The target is a DUF3969 family protein from Erysipelotrichia, possibly a single domain of it.

Target sequence: MVIPKQFEGLQDLEAMLLTSILGTFVALSEDLISFRQAESYWLSDLTADLFEEMNLSEEIVNILHEGIRLKELIEFGNIYYDAIDKLIHDCKSLIANYYTEYQQEEESTFSSLLN

Starting nanobody, numbered sequentially rather than by an antibody scheme: QVKLQQSGGGLVQPGGSLRLSCAASESLLRFYGGGWYRQAPGNQRELVATIFSTGSTLYADSVKGRFTISRDNAKNTVYLQMNNLEPGDTAVYYCNLIRYERGRGTQDYWGQGTQVTVSS

Backbone model:
């Protein structure tokens, strides 16, 4: 059975997007960028429209929507920073699961080549 | 059109408890998050508690340990349990739900407001 390249490419694209979005959340949490800069990078309704058209997984789409919502939390003190921290943990969890599966595939392939 | 119907407010003595309800006309699963806000006369509106689509919750420092936000997906209702109430909790409380609508972007929906008065 042959797995279509578009499914493999989509998973790789999702991992890359999650990693970039994680970087944006970390930069926000450290006050290295403003929310306006985060909007120009990832956290906008325009990006949400694009993700819907690409049929990305529900998990990444939900993280994006919750990230866009951060705009409404900015004025409410520590809730804003706590929300960013929660999103960082969500991104890390998803990335870890993806790279754990990828790493297992790479190790299996490498072991096969050595034998 | 999404409608949020609030209930459960009223007058209570200091140290007392109230439970606010916010019933949505559609499934809560169609919303990416929500929260409770309050506004006392002469003050700006303050976010009190928020709940994410995952079920995670966050609270303003002024209510941590006393208030609990929750939801019941079967009843399409978001709750705010308020314990050990203080006179400073006196305000109109508003529920809020947030949904992404393709072509319209992020949309906020608000309940009508519920008065909570904490007085002896």
């Amino acid at each position: 059975m042959v797995i279509p390249k578009q499914f493999e490419g989509l998973q790789d694209l999702e991992a890359m997007l999650l990693t970039s979005i994680l970087g944006t959340f970390v930069a926000l949490s450290e006050d290295l960028i403003s929310f306006r800069q985060a909007e120009s990078y990832w956290l906008s309704d325009l990006t949400a429209d694009l993700f819907e058209e690409m049929n990305l997984s529900e998990e990444i789409v939900n993280i994006l929507h919750e990230g866009i919502r951060l705009k409404e939390l900015i004025e409410f003190g520590n809730i804003y920073y706590d929300a960013i921290d929660k999103l960082i943990h969500d991104c890390k969890s998803l990335i870890a699961n993806y790279y754990t599966e990828y790493q297992q595939e790479e190790e299996s392939t490498f072991s096969s080549l050595l034998n | 059109q999404v409608k949020l119907q609030q209930s459960g407010g009223g007058l209570v003595q200091p140290g007392g408890s109230l439970r606010l309800s916010c019933a949505a006309s559609e499934s809560l699963l169609r919303f990416y998050g929500g929260g409770w806000y309050r506004q006392a006369p002469g003050n700006q509106r303050e976010l009190v508690a928020t709940i994410f689509s995952t079920g995670s919750t966050l609270y303003a420092d002024s209510v941590k340990g006393r208030f609990t936000i929750s939801r019941d997906n079967a009843k399409n209702t978001v709750y705010l349990q308020m314990n050990n109430l203080e006179p400073g909790d006196t305000a109109v409380y508003y529920c809020n739900l947030i949904r992404y609508e393709r072509g319209r972007g992020t949309q906020d929906y608000w309940g009508q407001g519920t008065q909570v008065t904490v007085s002896s």

All structures and binding effects here were computed rather than measured, so they could be mistaken.

## Round 1: positions 33 and 59

With Gly33Ser and Tyr59Trp, the nanobody's predicted association with the target deteriorated sharply. Before and after, position 33 in CDR1 only grazed target Arg69, and position 59 in CDR2 only grazed target Ile79. However, binder Gly34 and Thr50 lost their hydrogen bonds to Arg69, suggesting an indirect disturbance from either mutation or both. The starting sequence remained the working design.

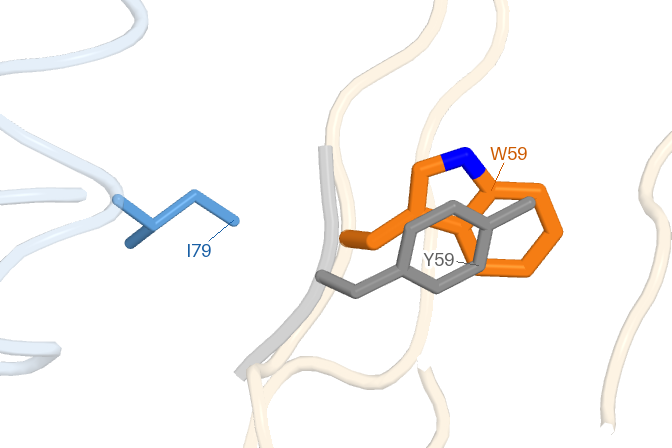
Tyr59Trp beside target Ile79, with the old side chain gray, the new one orange and target residues blue, as in all close-ups. Here and below, any dashes link polar atoms that lie close in one sampled model; the discussion ignores those that don't recur across predictions.

## Round 2: position 52

Under Phe52Asp, predicted affinity fell steeply. The CDR2 phenylalanine had packed against target Glu66, Ala83 and Lys86, whereas the variant could not be placed reliably on the target. Aspartate probably lacked the nonpolar surface to cover alanine and the carbon stems of the charged residues.

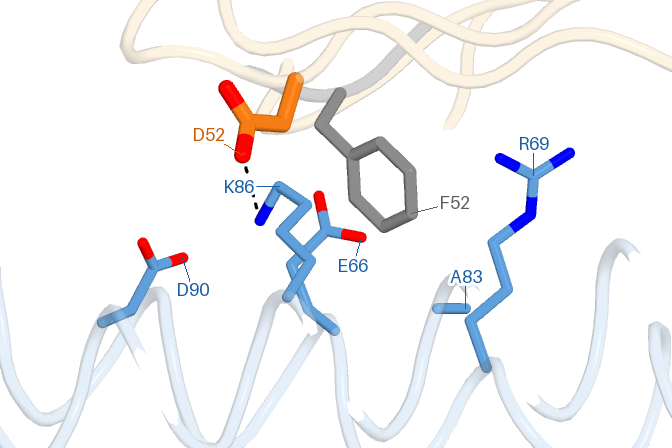
Phe52Asp with target Glu66, Ala83 and Lys86.

## Round 3: position 34

The Gly34Lys variant was predicted to bind more weakly than the working design. The CDR1 glycine's backbone had hydrogen-bonded to target Arg69, but lysine found no stable partner, and CDR3 lost some hydrogen bonds too. A long, positive side chain may have fitted poorly near that arginine.

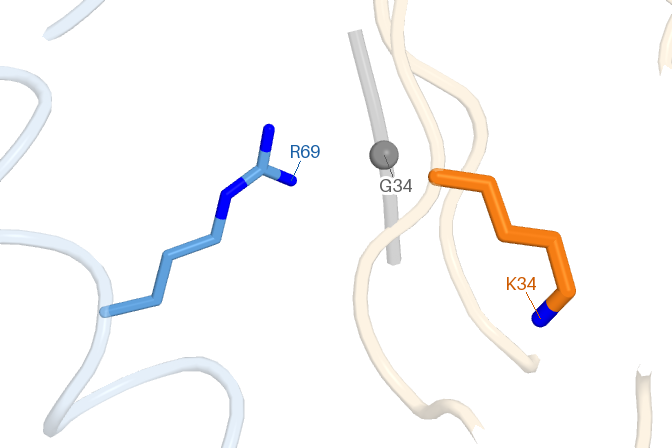
Gly34Lys beside target Arg69.

## Round 4: position 56

The computed outcome for Ser56Asp was a gain, and it entered the working design. Like serine, the CDR2 aspartate lay against target Lys86, where negative charge plausibly helped despite target Asp90 nearby. Binder Ser53 gained a hydrogen bond to target Asn62, while the Gly34 bond to Arg69 proved dispensable.

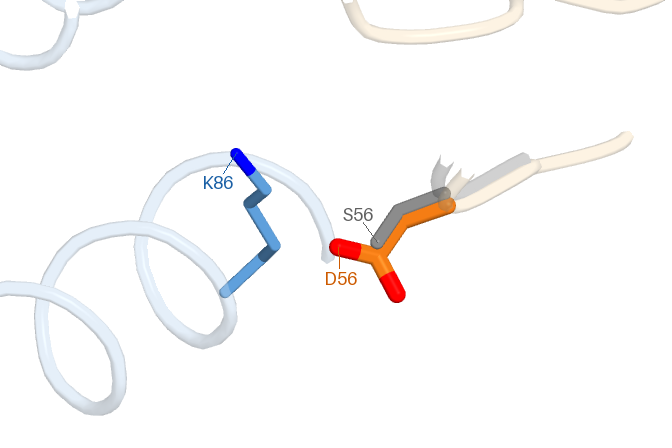
Ser56Asp beside target Lys86.

## Round 5: positions 53, 54 and 56

Ser53Gly, Thr54Asp and Asp56Thr together were a probable wash in the model and were not kept. Asp54 replaced a hydrogen bond to target Lys86 with a salt bridge, though near the target's acidic Glu66 and Asp90. Thr56 still touched Lys86, while Gly53 lost the bond to target Asn62. Gains and losses may have cancelled.

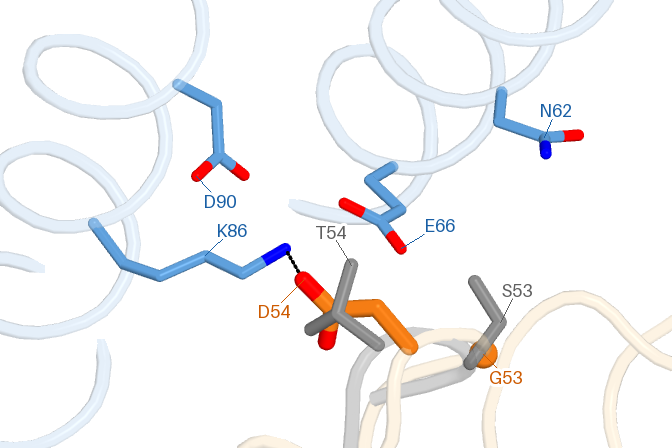
Thr54Asp and Ser53Gly with target Asn62, Glu66, Lys86 and Asp90.

## Round 6: positions 98 and 102

With Ile98Leu and Arg102Leu in CDR3, predicted association improved, and both were carried forward. Leu98 packed against target Arg69 as isoleucine had. Position 102 traded a salt bridge with target Glu53 for packing against Asp49. Elsewhere, binder Tyr32 reached Arg69, the Gly103 backbone bonded to Asp49, and framework Lys64 paired with target Asp82. The benefit may have come from this wider resettling, but neither mutation was tested alone.

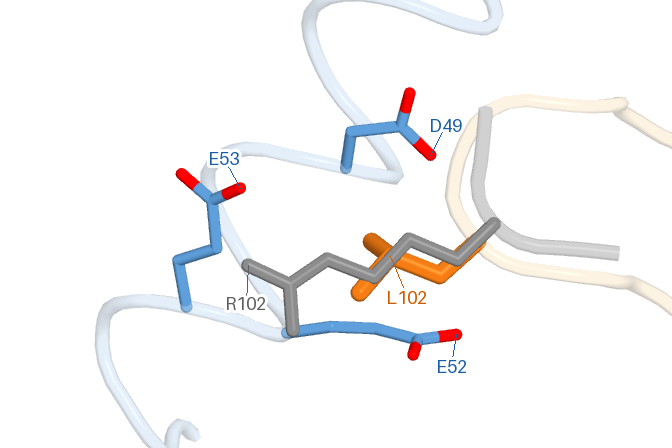
Arg102Leu with target Asp49, Glu52 and Glu53.

## Round 7: positions 58, 100 and 103

Under Leu58Ala, Tyr100His and Gly103Arg, modelled affinity dropped far below the working design's. In CDR2, Leu58 had packed against target Asp82 and Ala83, but alanine hardly reached the surface. His100 kept most of tyrosine's contacts, and Arg103 added a salt bridge to target Glu53. The missing leucine bulk was therefore the likeliest cause, though not an isolated one.

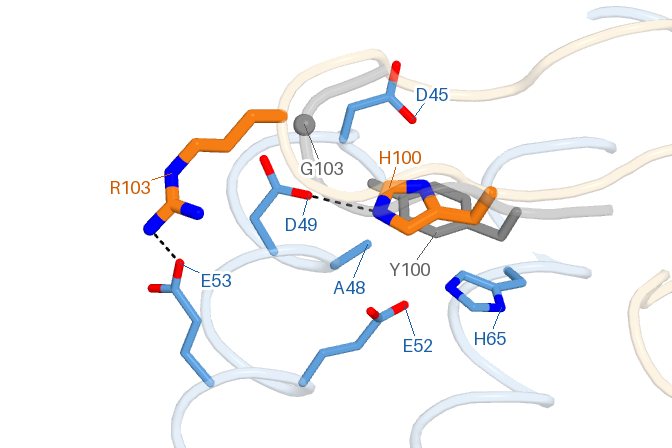
Tyr100His and Gly103Arg with target Asp45, Asp49, Glu53 and His65.

## Round 8: positions 58, 59 and 98

The variant carrying Leu58Phe, Tyr59Ser and Leu98Gln was expected to bind more weakly. Phe58 kept leucine's contacts and added target Lys86, the Ser59 backbone bonded to target Asn78, and Gln98 stayed against Arg69. Although binder Tyr32 and Tyr100 each lost some contact, the interface did not clearly explain the decline.

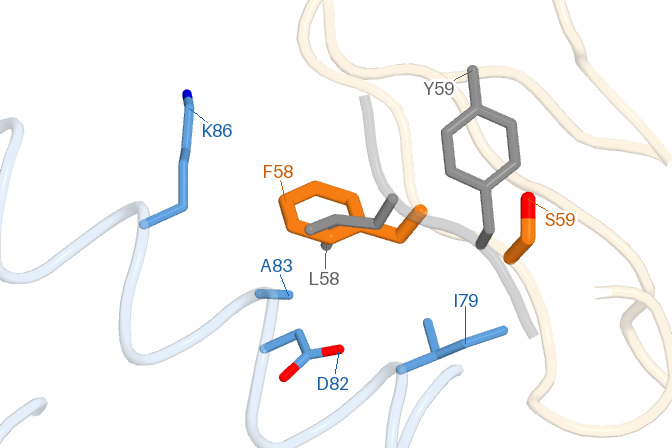
Leu58Phe and Tyr59Ser with target Ile79, Asp82, Ala83 and Lys86.

## Round 9: positions 58, 100 and 102

The predicted outcome for Leu58Asn, Tyr100Ile and Leu102Tyr was a heavy loss. No trustworthy binding arrangement emerged. Position 58 had become polar, and position 100 had lost the ring that lay against target Asp45, Ala48 and His65, along with its ability to hydrogen-bond through the side chain. Either could have mattered, as could the larger residue at 102.

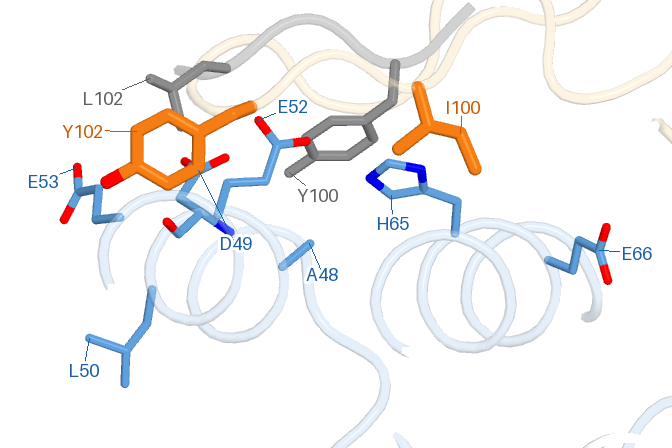
Leu102Tyr and Tyr100Ile, overlaid on the earlier design's pose, with target Ala48, Asp49, Glu53 and His65.

## Round 10: position 100

Tyr100Trp was computed to be a probable wash, so tyrosine stayed. Tryptophan preserved the packing and the hydrogen bond to target Asp49, and reached target Ile68, but lost the bond to the Asp45 backbone. The site apparently accepted either ring, each of which can donate a hydrogen bond.

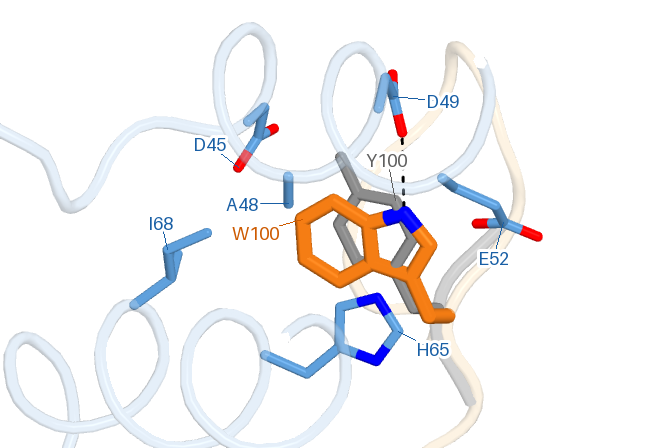
Tyr100Trp with target Asp45, Ala48, Asp49, His65 and Ile68.

## Round 11: positions 54, 58 and 102

With Thr54Glu, Leu58Arg and Leu102Arg, predicted association deteriorated greatly. Glu54 formed a salt bridge with target Lys86, though close to acidic Glu66 and Asp90, and Arg102 formed one with target Glu53. Arg58 left target Ala83 and lay against Asp82 and the like-charged Lys86. The new charge pairs may have been unable to compensate for losing leucine's nonpolar fit.

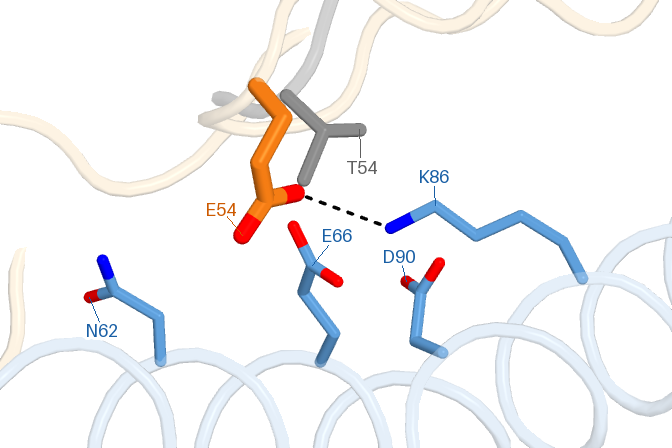
Thr54Glu with target Glu66, Lys86 and Asp90.

## Round 12: position 32

Under Tyr32Gln, computed affinity moved downward. The CDR1 tyrosine had spanned target His65, Glu66 and Arg69, while glutamine touched only His65. A broad ring seemed to cover this stretch of helix better than a flexible amide, despite new polar contacts elsewhere.

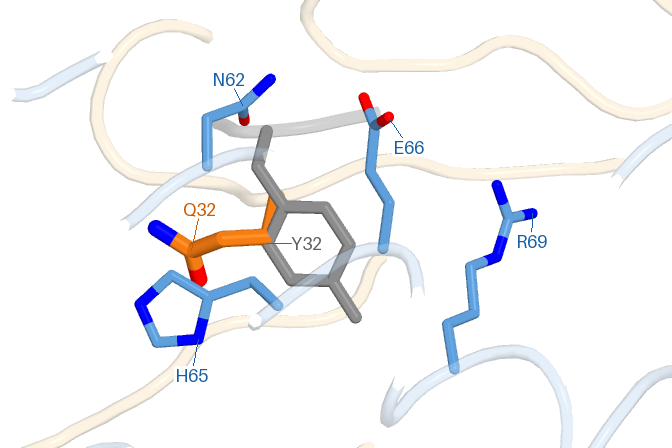
Tyr32Gln with target His65, Glu66 and Arg69.

## Round 13: position 52

The Phe52Lys variant was predicted to bind far more weakly than the working design. As with aspartate, the model found no dependable placement. Since both charges fared badly, the likely problem was removing the ring from target Glu66, Ala83 and Lys86.

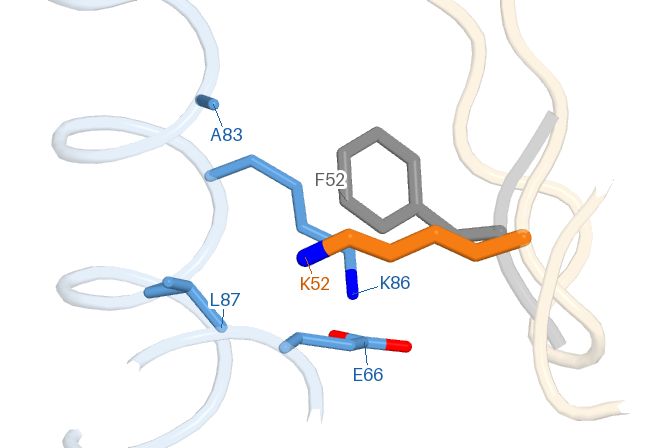
Phe52Lys, overlaid on the earlier design's pose, with target Glu66, Ala83, Lys86 and Leu87.

## Round 14: positions 32 and 52

The modelled outcome for Tyr32Ala and Phe52Ile was a large loss. Ala32 made no lasting contact, and Ile52 touched target Glu66 but no longer Ala83 or Lys86. Smaller nonpolar side chains seemed unable to replace the rings, although their separate costs were unknown.

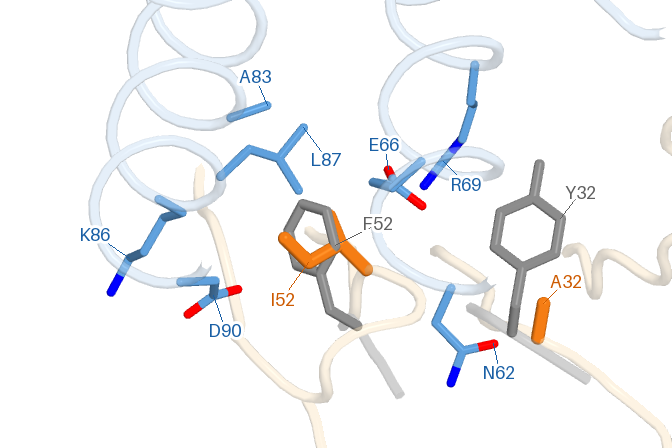
Phe52Ile and Tyr32Ala with target Glu66, Arg69, Ala83 and Lys86.

## Round 15: positions 53, 54 and 100

Ser53Lys, Thr54Asp and Tyr100Trp were a probable improvement in the model, and all joined the working design. Lys53 exchanged a hydrogen bond to target Glu66 for packing against Asn62. Asp54 formed a salt bridge with target Lys86, as binder Asp56 now did too, and Trp100 again reached target Ile68. Because tryptophan alone had made little difference, the gain probably involved the CDR2 mutations, perhaps in combination with it.

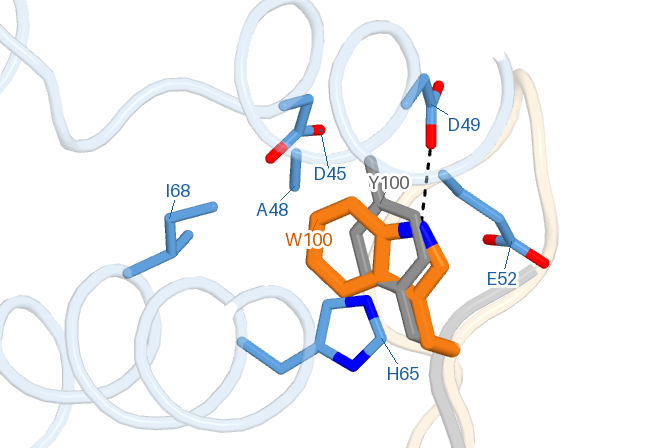
Tyr100Trp with target Asp45, Ala48, Asp49, His65 and Ile68.

## Round 16: positions 56 and 102

With Asp56Gln and Leu102Arg, predicted association held steady, and neither was adopted. Gln56 gave up the salt bridge to target Lys86 but hydrogen-bonded to target Asp90, replacing an unfavorable pairing of like charges. Arg102 packed against target Asp49 and Glu53. Both positions appeared flexible in their requirements, unless opposing effects cancelled.

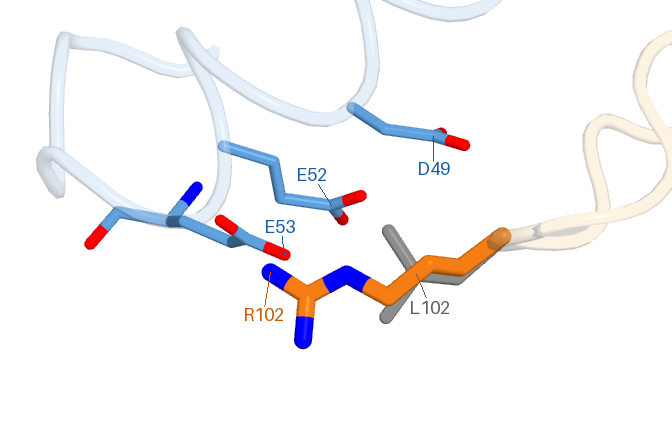
Leu102Arg with target Asp49, Glu52 and Glu53.

## Round 17: position 103

Under Gly103Tyr, expected affinity scarcely moved, so glycine stayed. Tyrosine retained the backbone bond to target Asp49, packed against Asp49 and Glu53, and hydrogen-bonded to Glu53. Such charged residues interact well with water, which may explain why covering them added little.

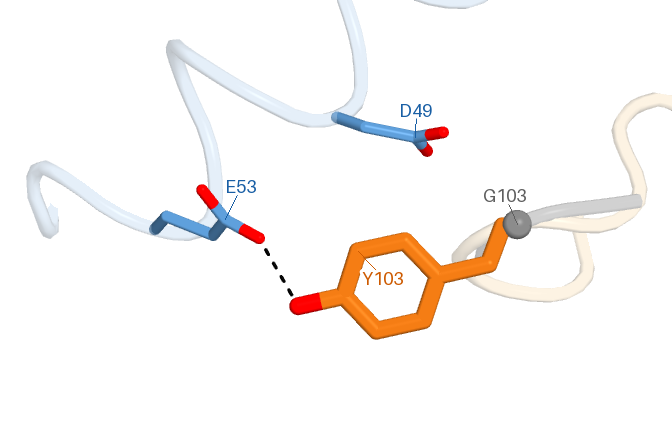
Gly103Tyr with target Asp49 and Glu53.

## Round 18: position 58

The Leu58Ser variant was predicted to bind much more weakly. Serine lost hold of target Asp82 and Ala83, and the nanobody shifted. Its salt bridges from Asp56 to Lys86 and from Lys64 to Asp82 broke, as did a hydrogen bond from framework Asp61 to target Asn78. This single mutation suggested that leucine's fit supported the surrounding polar contacts.

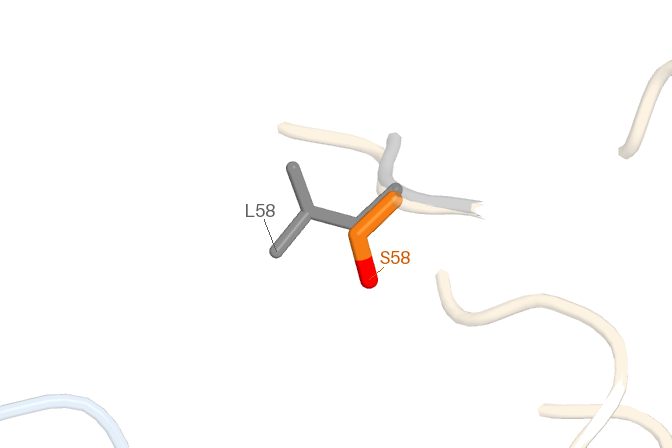
Leu58Ser, with the old binder overlaid on the new pose and no target residue near enough to draw.

## Round 19: positions 59, 102 and 104

The computed outcome for Tyr59Arg, Leu102Gly and Arg104Tyr was a loss. Position 59 lost its backbone bond to target Asn78, Gly102 only brushed target Asp49, and Tyr104 lacked even arginine's faint contact with target Asp45. Binder Trp100 also switched its hydrogen bond from Asp49 to Glu52. Several small losses may have accumulated, and none of the mutations was kept.

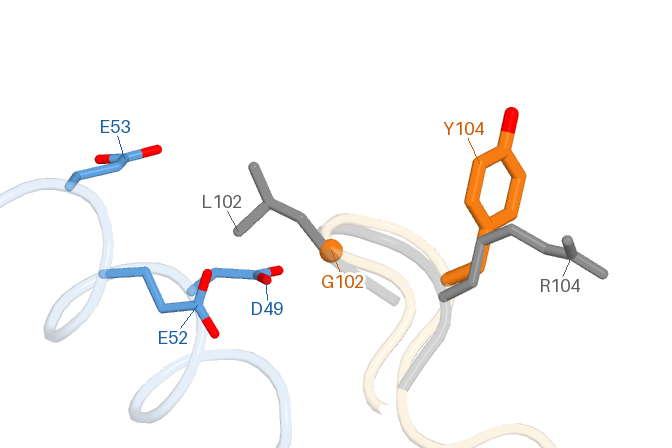
Leu102Gly and Arg104Tyr with target Asp49, Glu52 and Glu53.

## What the predictions favor

The best design came from round 15 and carried Ser53Lys, Thr54Asp, Ser56Asp, Ile98Leu, Tyr100Trp and Arg102Leu. It was predicted to bind far better than the starting nanobody, with a confidently modelled interface.

Final sequence: QVKLQQSGGGLVQPGGSLRLSCAASESLLRFYGGGWYRQAPGNQRELVATIFKDGDTLYADSVKGRFTISRDNAKNTVYLQMNNLEPGDTAVYYCNLLRWELGRGTQDYWGQGTQVTVSS

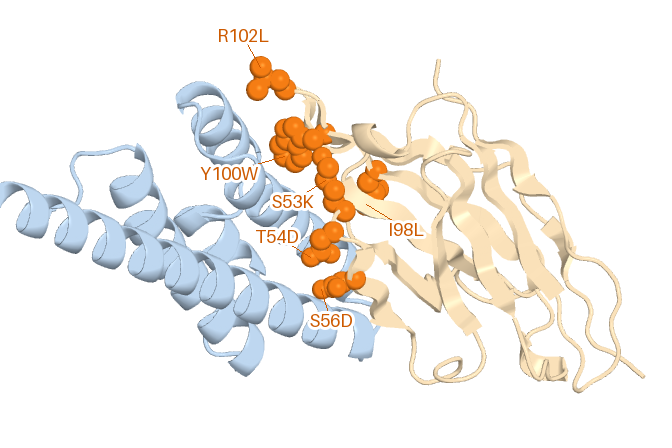
The final complex, with the target pale blue, the binder pale orange and side chains that differ from the start as orange spheres.

Above all, the predictions favor well-fitted packing against the target's helices. On the binder, that means phenylalanine at 52 against Glu66, Ala83 and Lys86, leucine at 58 against Asp82 and Ala83, and tyrosine at 32 across His65, Glu66 and Arg69. Position 100 suits tyrosine or tryptophan, lying against Ala48 and His65 while hydrogen-bonding to Asp49. Framework Tyr37 and Leu47 also cover target Phe76, though they were never varied.

Around this core, the predictions favor acidic residues at 54 and 56 facing target Lys86, with some latitude at 56. Lys53, Leu98 and Leu102 arrived in beneficial combinations, so their individual value is uncertain, and position 103 tolerates either glycine or tyrosine.

The models argue against charge at 52, lysine at 34, and smaller or more polar replacements at 32 and 58. They also caution against trading packing for salt bridges, since added charge pairs did not rescue variants that had given up Leu58.